The target is carboxymuconolactone decarboxylase.

Target sequence: MELSMDKGNKFVEETQSPESAAAWKKQLDEFAPGSSDWVVGAVFGGTYQREGLELRDRQMLNMAALAAMGGVEPQLTGHIKTAVDVAGMSKEEVAECFVHLMPYIGVPKTLAAMRCMKAALEG

Starting binder sequence: SEVLRAFAELAREAKAGNDDAAIEKAQEILDMMLSDAKSLLELANNLNEEDFDILIEIWGKLEEKKAKERGESGSSSAV

A model of the two together, with the target as the first chain:
């Protein structure tokens, strides 16, 4: 897997506000020094740069994973925002994703995702 | 809308302590969401945090009722 800090930094700059980027980087680096660089290089400059999936596909996978994980509402809210604001999904399409997921993640986690939708749509 | 009216009844019944009636409305809301994702979007747009807390509680009771109907709880879902 190719890792690129340059491509990762460019992706973050193009898809996130400087304030949003600084916030998660600080949180990660306080937990584990250097870990934000790993995310930039390995995720945004790595897996996101692979062919075969569009940003929209990646956001749907991320929303599914975060919704199934539960208890990560800020991250899920942020990914819903990216799905709508950057990846071209409509609000109705995001709702369809969570309806589709409901038999797999259960009702309580679907409800938590609905709260994240509300937060994302208001912001 | 139909889903928001169903939620209003759920909340009313839950606050009155009528759990069986609230659970019945919770199932109806679930069916509406599975039938039309716009119902999910309407709930997300219109419910506040207290409303979501009520839904979580009642849907938890729905889950408990379904587990009792299976007899011994603890079977994992195959789907």
């Amino acid at each position: 897997m190719e890792l690129s800090m340059d491509k990762g930094n460019k992706f973050v700059e193009e898809t996130q506000s400087p304030e949003s980027a600084a916030a998660w980087k600080k949180q990660l680096d306080e937990f584990a020094p250097g870990s934000s660089d790993w995310v930039v290089g390995a995720v945004f400059g790595g897996t996101y740069q692979r062919e075969g999936l569009e940003l929209r596909d990646r956001q749907m996978l991320n929303m599914a994973a975060l919704a199934a994980m539960g208890g990560v509402e800020p991250q899920l809210t942020g990914h819903i925002k990216t799905a709508v604001d950057v990846a071209g999904m409509s609000k109705e399409e995001v709702a369809e994703c969570f309806v589709h997921l409901m038999p797999y993640i259960g009702v309580p986690k679907t409800l938590a995702a609905m709260r994240c939708m509300k937060a994302a749509l208001e912001g | 809308s139909e889903v928001l009216r169903a939620f209003a009844e759920l909340a009313r019944e839950a606050k009155a302590g009528n759990d069986d009636a609230a659970i019945e409305k919770a199932q109806e809301i679930l069916d509406m969401m599975l039938s039309d994702a716009k119902s999910l979007l309407e709930l997300a747009n219109n419910l506040n945090e207290e409303d979501f807390d009520i839904l979580i509680e009642i849907w938890g009771k729905l889950e408990e009722k379904k587990a009792k109907e299976r007899g011994e709880s603890g079977s994992s879902s195959a789907v």

Every structure and outcome here reflects how a predictive model sees the interface, and none has been measured in a lab.

The first mutant has lysine in place of Leu47, a binder loop residue that only grazes the target's Lys118. It is predicted to weaken binding, so the starting design remains the running best. The model cannot place this mutant reliably, but a positive charge so near the target's lysine may be repelled.

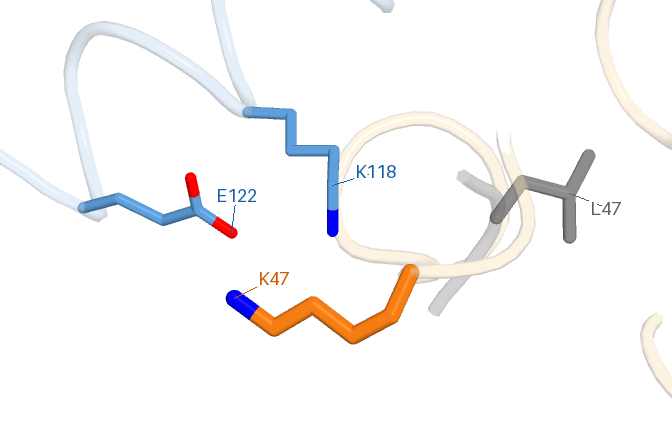
Lysine (orange) in place of Leu47 (gray) near target Lys118 and Glu122 (blue), with the mutant laid onto the earlier design's pose. Each close-up shows one of several predicted models, with close polar atoms joined by dashes; the text follows the consensus of the predictions, so the two can differ.

Next comes tryptophan in place of Ala44, which sits in the binder's third helix against target Met114. Predicted binding weakens, and the alanine stays. No dependable binding arrangement emerges, probably because the indole ring needs far more room than a methyl group.

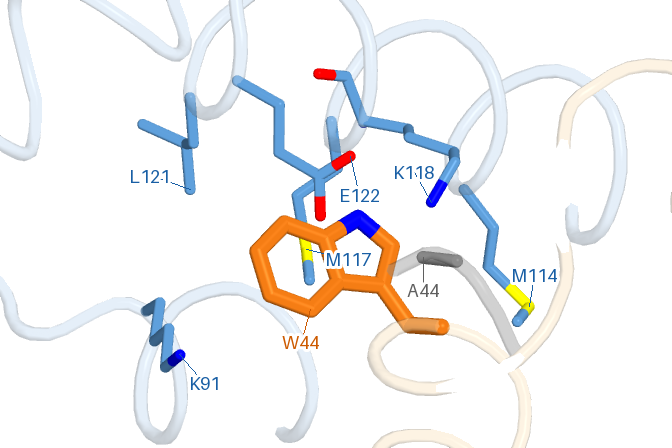
Tryptophan in place of Ala44, with target residues including Met114, Met117 and Lys118.

A double mutant in the same helix has proline in place of Ala37 and methionine in place of Leu40. Ala37 rests on target Ala95, Glu96 and Val99, while Leu40 reaches into a hydrophobic patch formed by target Ala95, Phe98, Val99, Met114 and Met117. The pair is predicted to weaken binding and is dropped. The binder's position becomes uncertain. Proline lacks the amide hydrogen that helical hydrogen bonding needs and could distort the helix, though this mutant alone cannot separate the two substitutions.

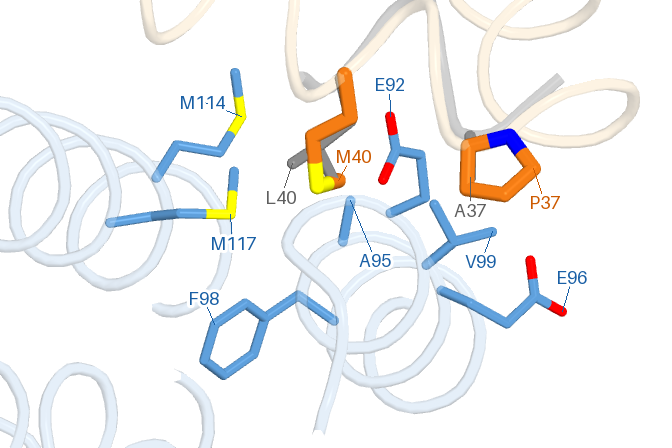
Proline in place of Ala37 and methionine in place of Leu40, with target residues including Ala95, Glu96, Phe98, Val99 and Met114.

Leucine in place of Ala44 again changes the small residue facing target Met114. The model expects weaker binding, so the running best is unchanged. The complex cannot be modelled with confidence, which suggests that even a flexible hydrophobic side chain is too large for this spot.

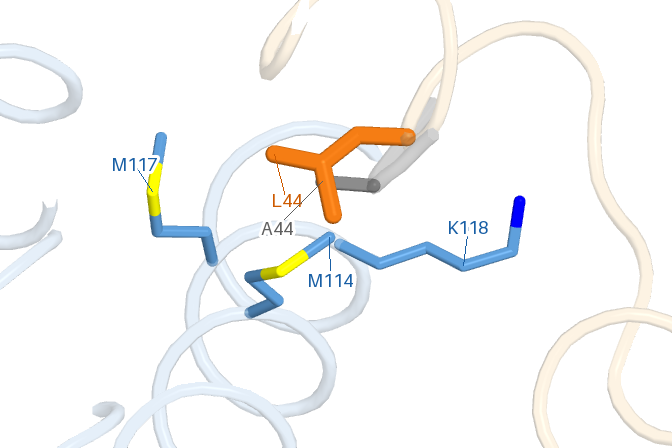
Leucine in place of Ala44, beside target Met114, Met117 and Lys118.

In the binder's fourth helix, aspartate goes in place of Ile56, which lies against target Leu111. This is predicted to strengthen binding, and the mutant becomes the running best. Asp56 forms a salt bridge with target Arg115, already a partner of binder Glu49 and Asp53 in the starting design. The gain likely comes from putting a negative charge within reach of that arginine.

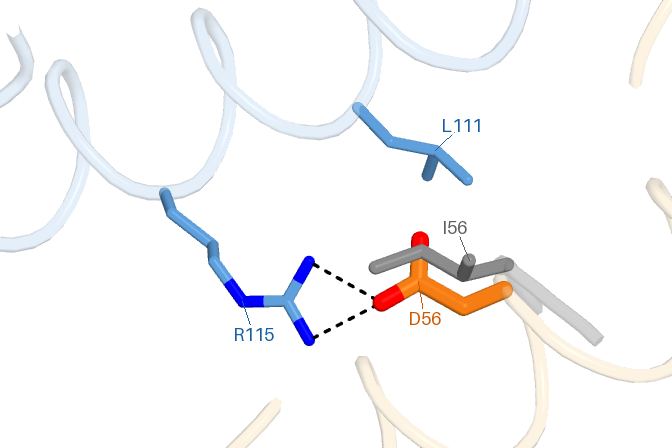
Aspartate in place of Ile56, with target Leu111 and Arg115.

With Asp56 carried forward, methionine in place of Leu40 is tried alone. The leucine contacts target Ala95, Phe98, Val99, Met114 and Met117. Predicted binding is about the same, and leucine is retained. Methionine touches the same residues, as might be expected of a similarly sized hydrophobic side chain. This points to proline as the likelier problem in the earlier double mutant, although that one lacked Asp56.

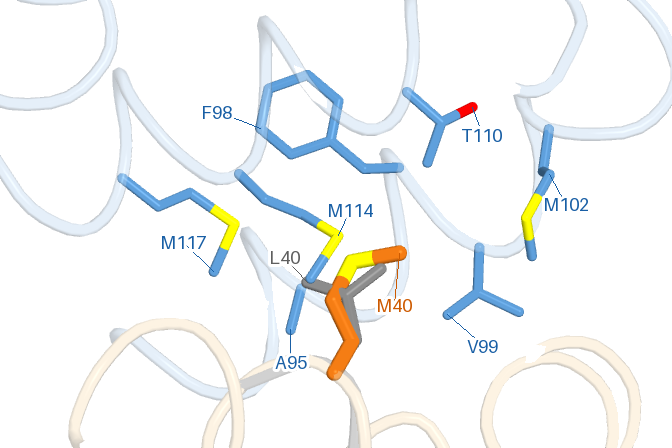
Methionine in place of Leu40, among target residues including Ala95, Phe98, Val99, Met114 and Met117.

Another mutant carries tyrosine in place of Ala44, the neighbour of target Met114. It is predicted to weaken binding greatly and is set aside. The model finds no convincing way to seat the binder. As with tryptophan and leucine, the added bulk probably keeps the third helix from lying close to the target.

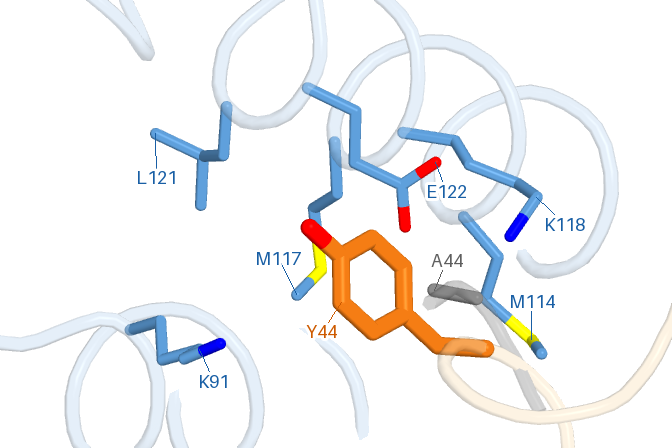
Tyrosine in place of Ala44, with target residues including Met114, Met117 and Leu121.

Isoleucine in place of Asn45 is paired with aspartate in place of Glu49. In the running best, Asn45 of the third helix just brushes target Lys118 and Leu121, and Glu49 of the fourth forms a salt bridge with target Arg115. Together the substitutions are predicted to strengthen binding, and both join the running best. Ile45 makes a backbone hydrogen bond to target Lys118, while Asp49 hardly reaches the arginine. Elsewhere, binder Lys38 loses contact with target Glu92, and binder Asp56 loses its salt bridge. These contacts do not readily explain the gain, and neither substitution can be credited alone.

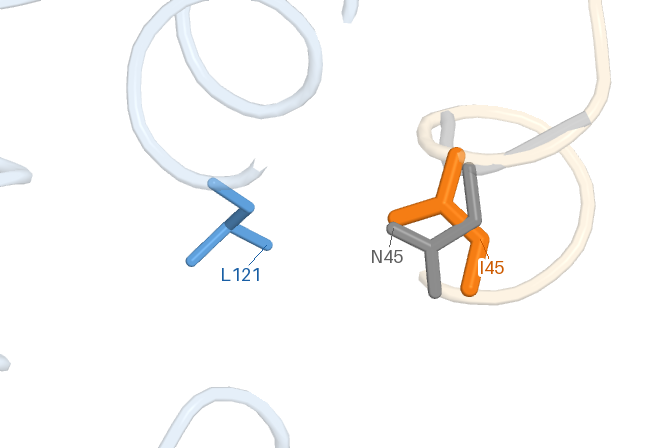
Isoleucine in place of Asn45, next to target Leu121.

Aspartate in place of Leu40 changes the residue seated among target Ala95, Phe98, Val99, Met114 and Met117. Computed binding weakens sharply, so leucine stays. No trustworthy pose results. Burying a carboxylate in this nonpolar patch would strip it of water without offering a partner, which would explain why methionine is tolerated and aspartate is not.

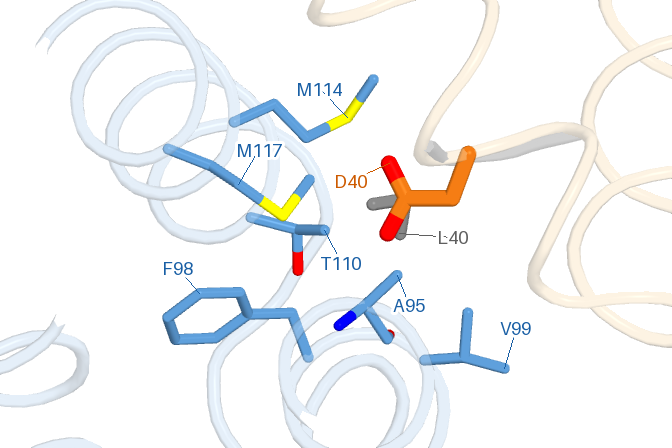
Aspartate in place of Leu40, with target residues including Phe98, Val99, Met114 and Met117.

The next mutant combines valine in place of Leu43 with glutamate in place of Phe52. Leu43, in the third helix, touches target Met114, and Phe52, in the fourth, lies across target Leu111, Met114 and Arg115. The prediction is for much weaker binding, and neither is kept. The model leaves the binder's placement unresolved. Valine is shorter than leucine and less suited to helices, and glutamate trades a ring for a charge, so either could spoil the packing around the target's methionine.

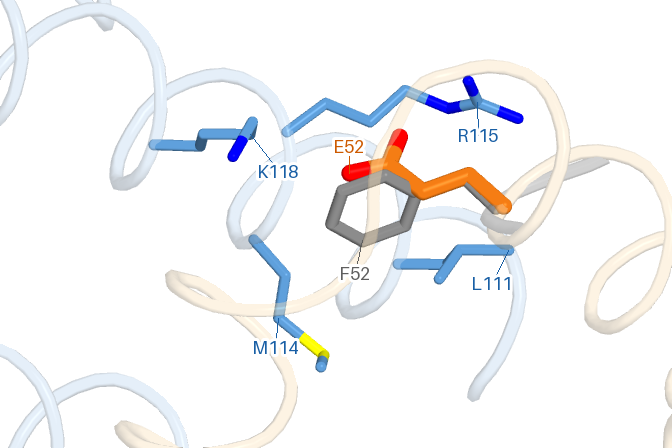
Glutamate in place of Phe52 near target Leu111, Met114, Arg115 and Lys118, with the mutant laid onto the earlier design's pose.

Arginine in place of Phe52 alters only the residue covering target Leu111, Met114 and Arg115. This is predicted to weaken binding severely, leaving the running best as it is. There is no reliable structure to inspect. Loss of the ring's packing is a likely cause, perhaps compounded by repulsion from target Arg115 and Lys118.

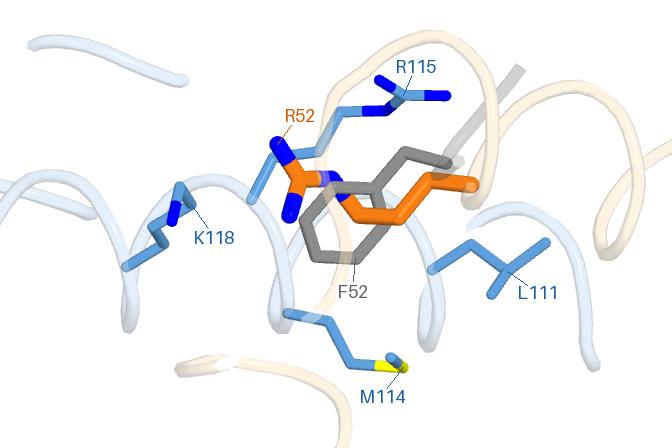
Arginine in place of Phe52, with target Leu111, Met114, Arg115 and Lys118.

Near the binder's C terminus, serine goes in place of Ala78, a loop residue with no consistent target contact. Predicted binding is essentially unchanged, and the substitution is not carried forward. Serine makes no lasting contact either, so its hydroxyl presumably has nothing to contribute to the interface.

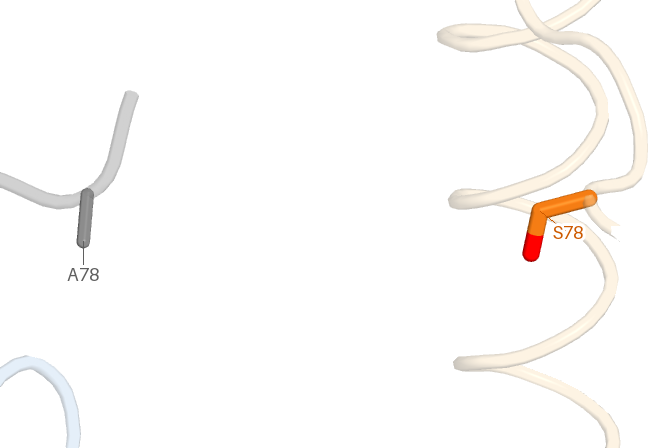
Serine in place of Ala78, with the old binder laid onto the new pose and no target residue close enough to draw.

Methionine in place of Leu41 comes with serine in place of Val79. Leu41, in the third helix, leans on target Lys91 and Glu92, whereas the terminal Val79 has no regular partner on the target. The combination is predicted to weaken binding and is discarded. Met41 keeps the same neighbours and Ser79 stays unengaged, so the contacts do not explain the loss. Position 41 is the likelier source, given its place in the interface, but it is not isolated here.

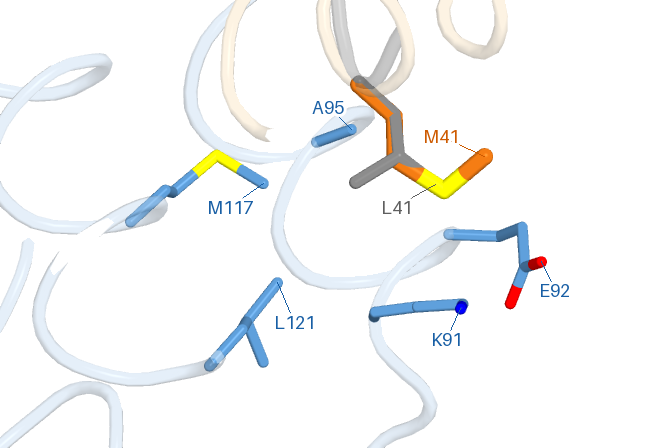
Methionine in place of Leu41, with target residues including Lys91, Glu92 and Leu121.

A single mutant puts tyrosine in place of Leu41, the residue against target Lys91 and Glu92. Binding is expected to weaken, and leucine remains. Tyr41 still touches target Lys91 but exchanges Glu92 for the target's Leu121. The ring may fit poorly where leucine lies along the nonpolar stems of those charged side chains.

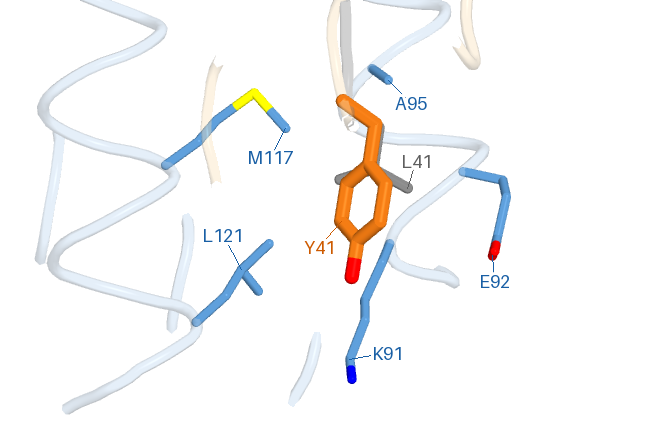
Tyrosine in place of Leu41, with target residues including Lys91, Glu92 and Leu121.

Tryptophan in place of Ile45 is combined with leucine in place of Phe52. Ile45 has a backbone hydrogen bond to target Lys118, and Phe52 contacts target Leu111, Met114 and Arg115. The mutant is predicted to weaken binding by a wide margin and is not adopted. Trp45 rests on target Leu121, while Leu52 touches only target Arg115, adding a backbone hydrogen bond to it. Binder Leu41 gains contact with target Met117, which binder Ala44 gives up as it forms a backbone hydrogen bond to target Lys118. Binder Met33 also leaves target Met114. The interface appears to shift at the expense of hydrophobic packing, though either substitution could be responsible.

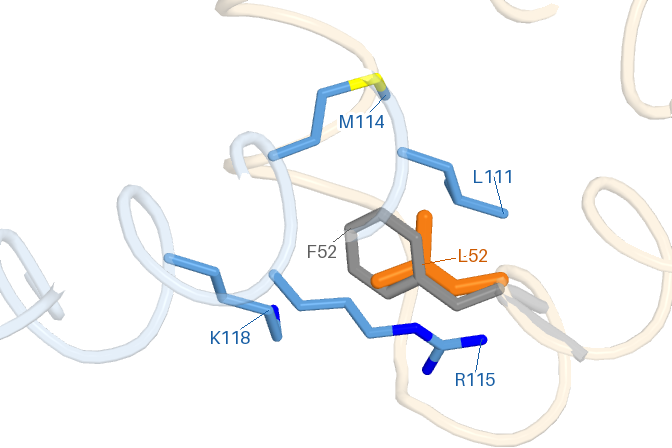
Leucine in place of Phe52, with target Leu111, Met114, Arg115 and Lys118.

Phenylalanine in place of Leu41 returns to the contact with target Lys91 and Glu92. Modelled binding is far weaker, so the running best stands. Like tyrosine, Phe41 touches target Lys91 and Leu121 and loses the glutamate. Since both aromatic residues fare poorly, the ring is a more plausible cause than tyrosine's hydroxyl. The contacts do not show why phenylalanine costs more.

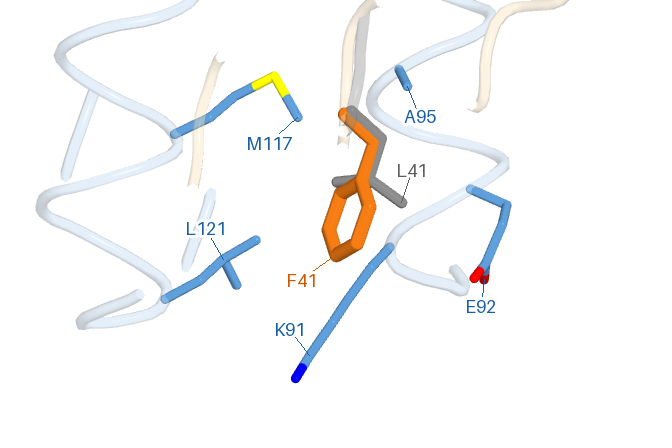
Phenylalanine in place of Leu41, with target residues including Lys91, Glu92 and Leu121.

In the fourth helix, methionine goes in place of Trp59, which sits against target Val107 and Leu111. The substitution is predicted to strengthen binding and enters the running best. Met59 keeps those contacts, binder Asp56 regains its salt bridge with target Arg115, and binder Phe52 loses touch with target Leu111. A slimmer, more flexible side chain may let the helix settle better while still covering this hydrophobic surface.

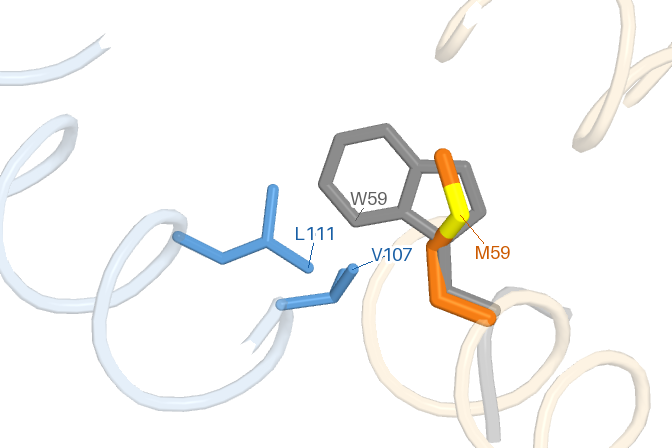
Methionine in place of Trp59, with target Val107 and Leu111.

Tryptophan in place of Ala44 is now joined by valine in place of Asp56. In the running best, Ala44 touches target Met114 and Met117, while Asp56 contacts target Leu111 and pairs with target Arg115. Binding is predicted to weaken greatly, and both are rejected. The model settles on no clear pose. Crowding at position 44 would match the single mutants, and valine cannot form the salt bridge, but their shares of the loss are unknown.

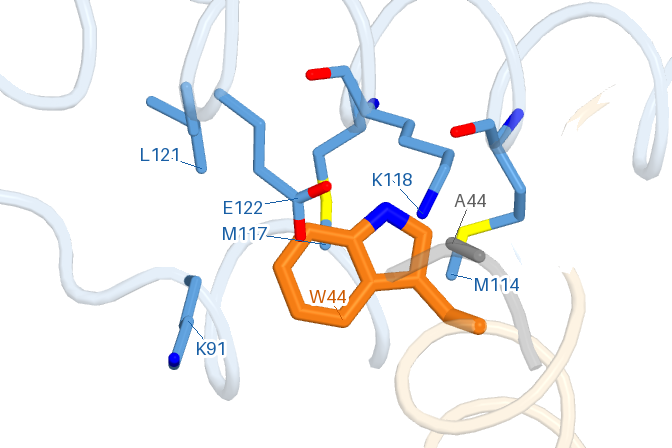
Tryptophan in place of Ala44, with target residues including Met114, Met117, Lys118 and Leu121.

The best design overall has isoleucine in place of Asn45, aspartate in place of both Glu49 and Ile56, and methionine in place of Trp59. It is predicted to bind far more strongly than the starting design, and its interface is modelled with confidence.

Final binder sequence: SEVLRAFAELAREAKAGNDDAAIEKAQEILDMMLSDAKSLLELAINLNDEDFDILDEIMGKLEEKKAKERGESGSSSAV

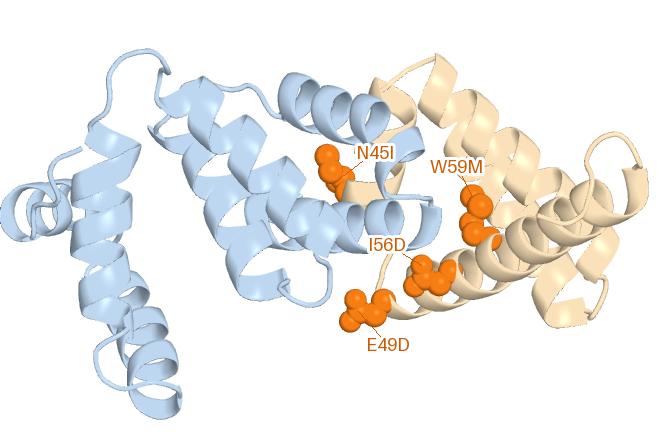
The whole final complex, with the target in pale blue, the binder in pale orange and the side chains that differ from the start as orange spheres.

The predictions favor a binder that fits closely over the target's hydrophobic helical surface and offers acidic side chains to the target's Arg115. In the binder's third helix, that means leucine or methionine at 40, leucine at 41 and a small alanine at 44. In the fourth, it means phenylalanine at 52 over target Met114, aspartate at 56 alongside Asp53, and methionine rather than tryptophan at 59. Binder Ile45 and Asp49 are favored as a pair. Binder Leu30, Met33, Leu34, Ala37, Leu43 and Leu55 supply further nonpolar contacts, though none is varied alone. The predictions argue against bulk at 44, aromatic rings at 41, charge at 40 or 52 and, less certainly, proline at 37.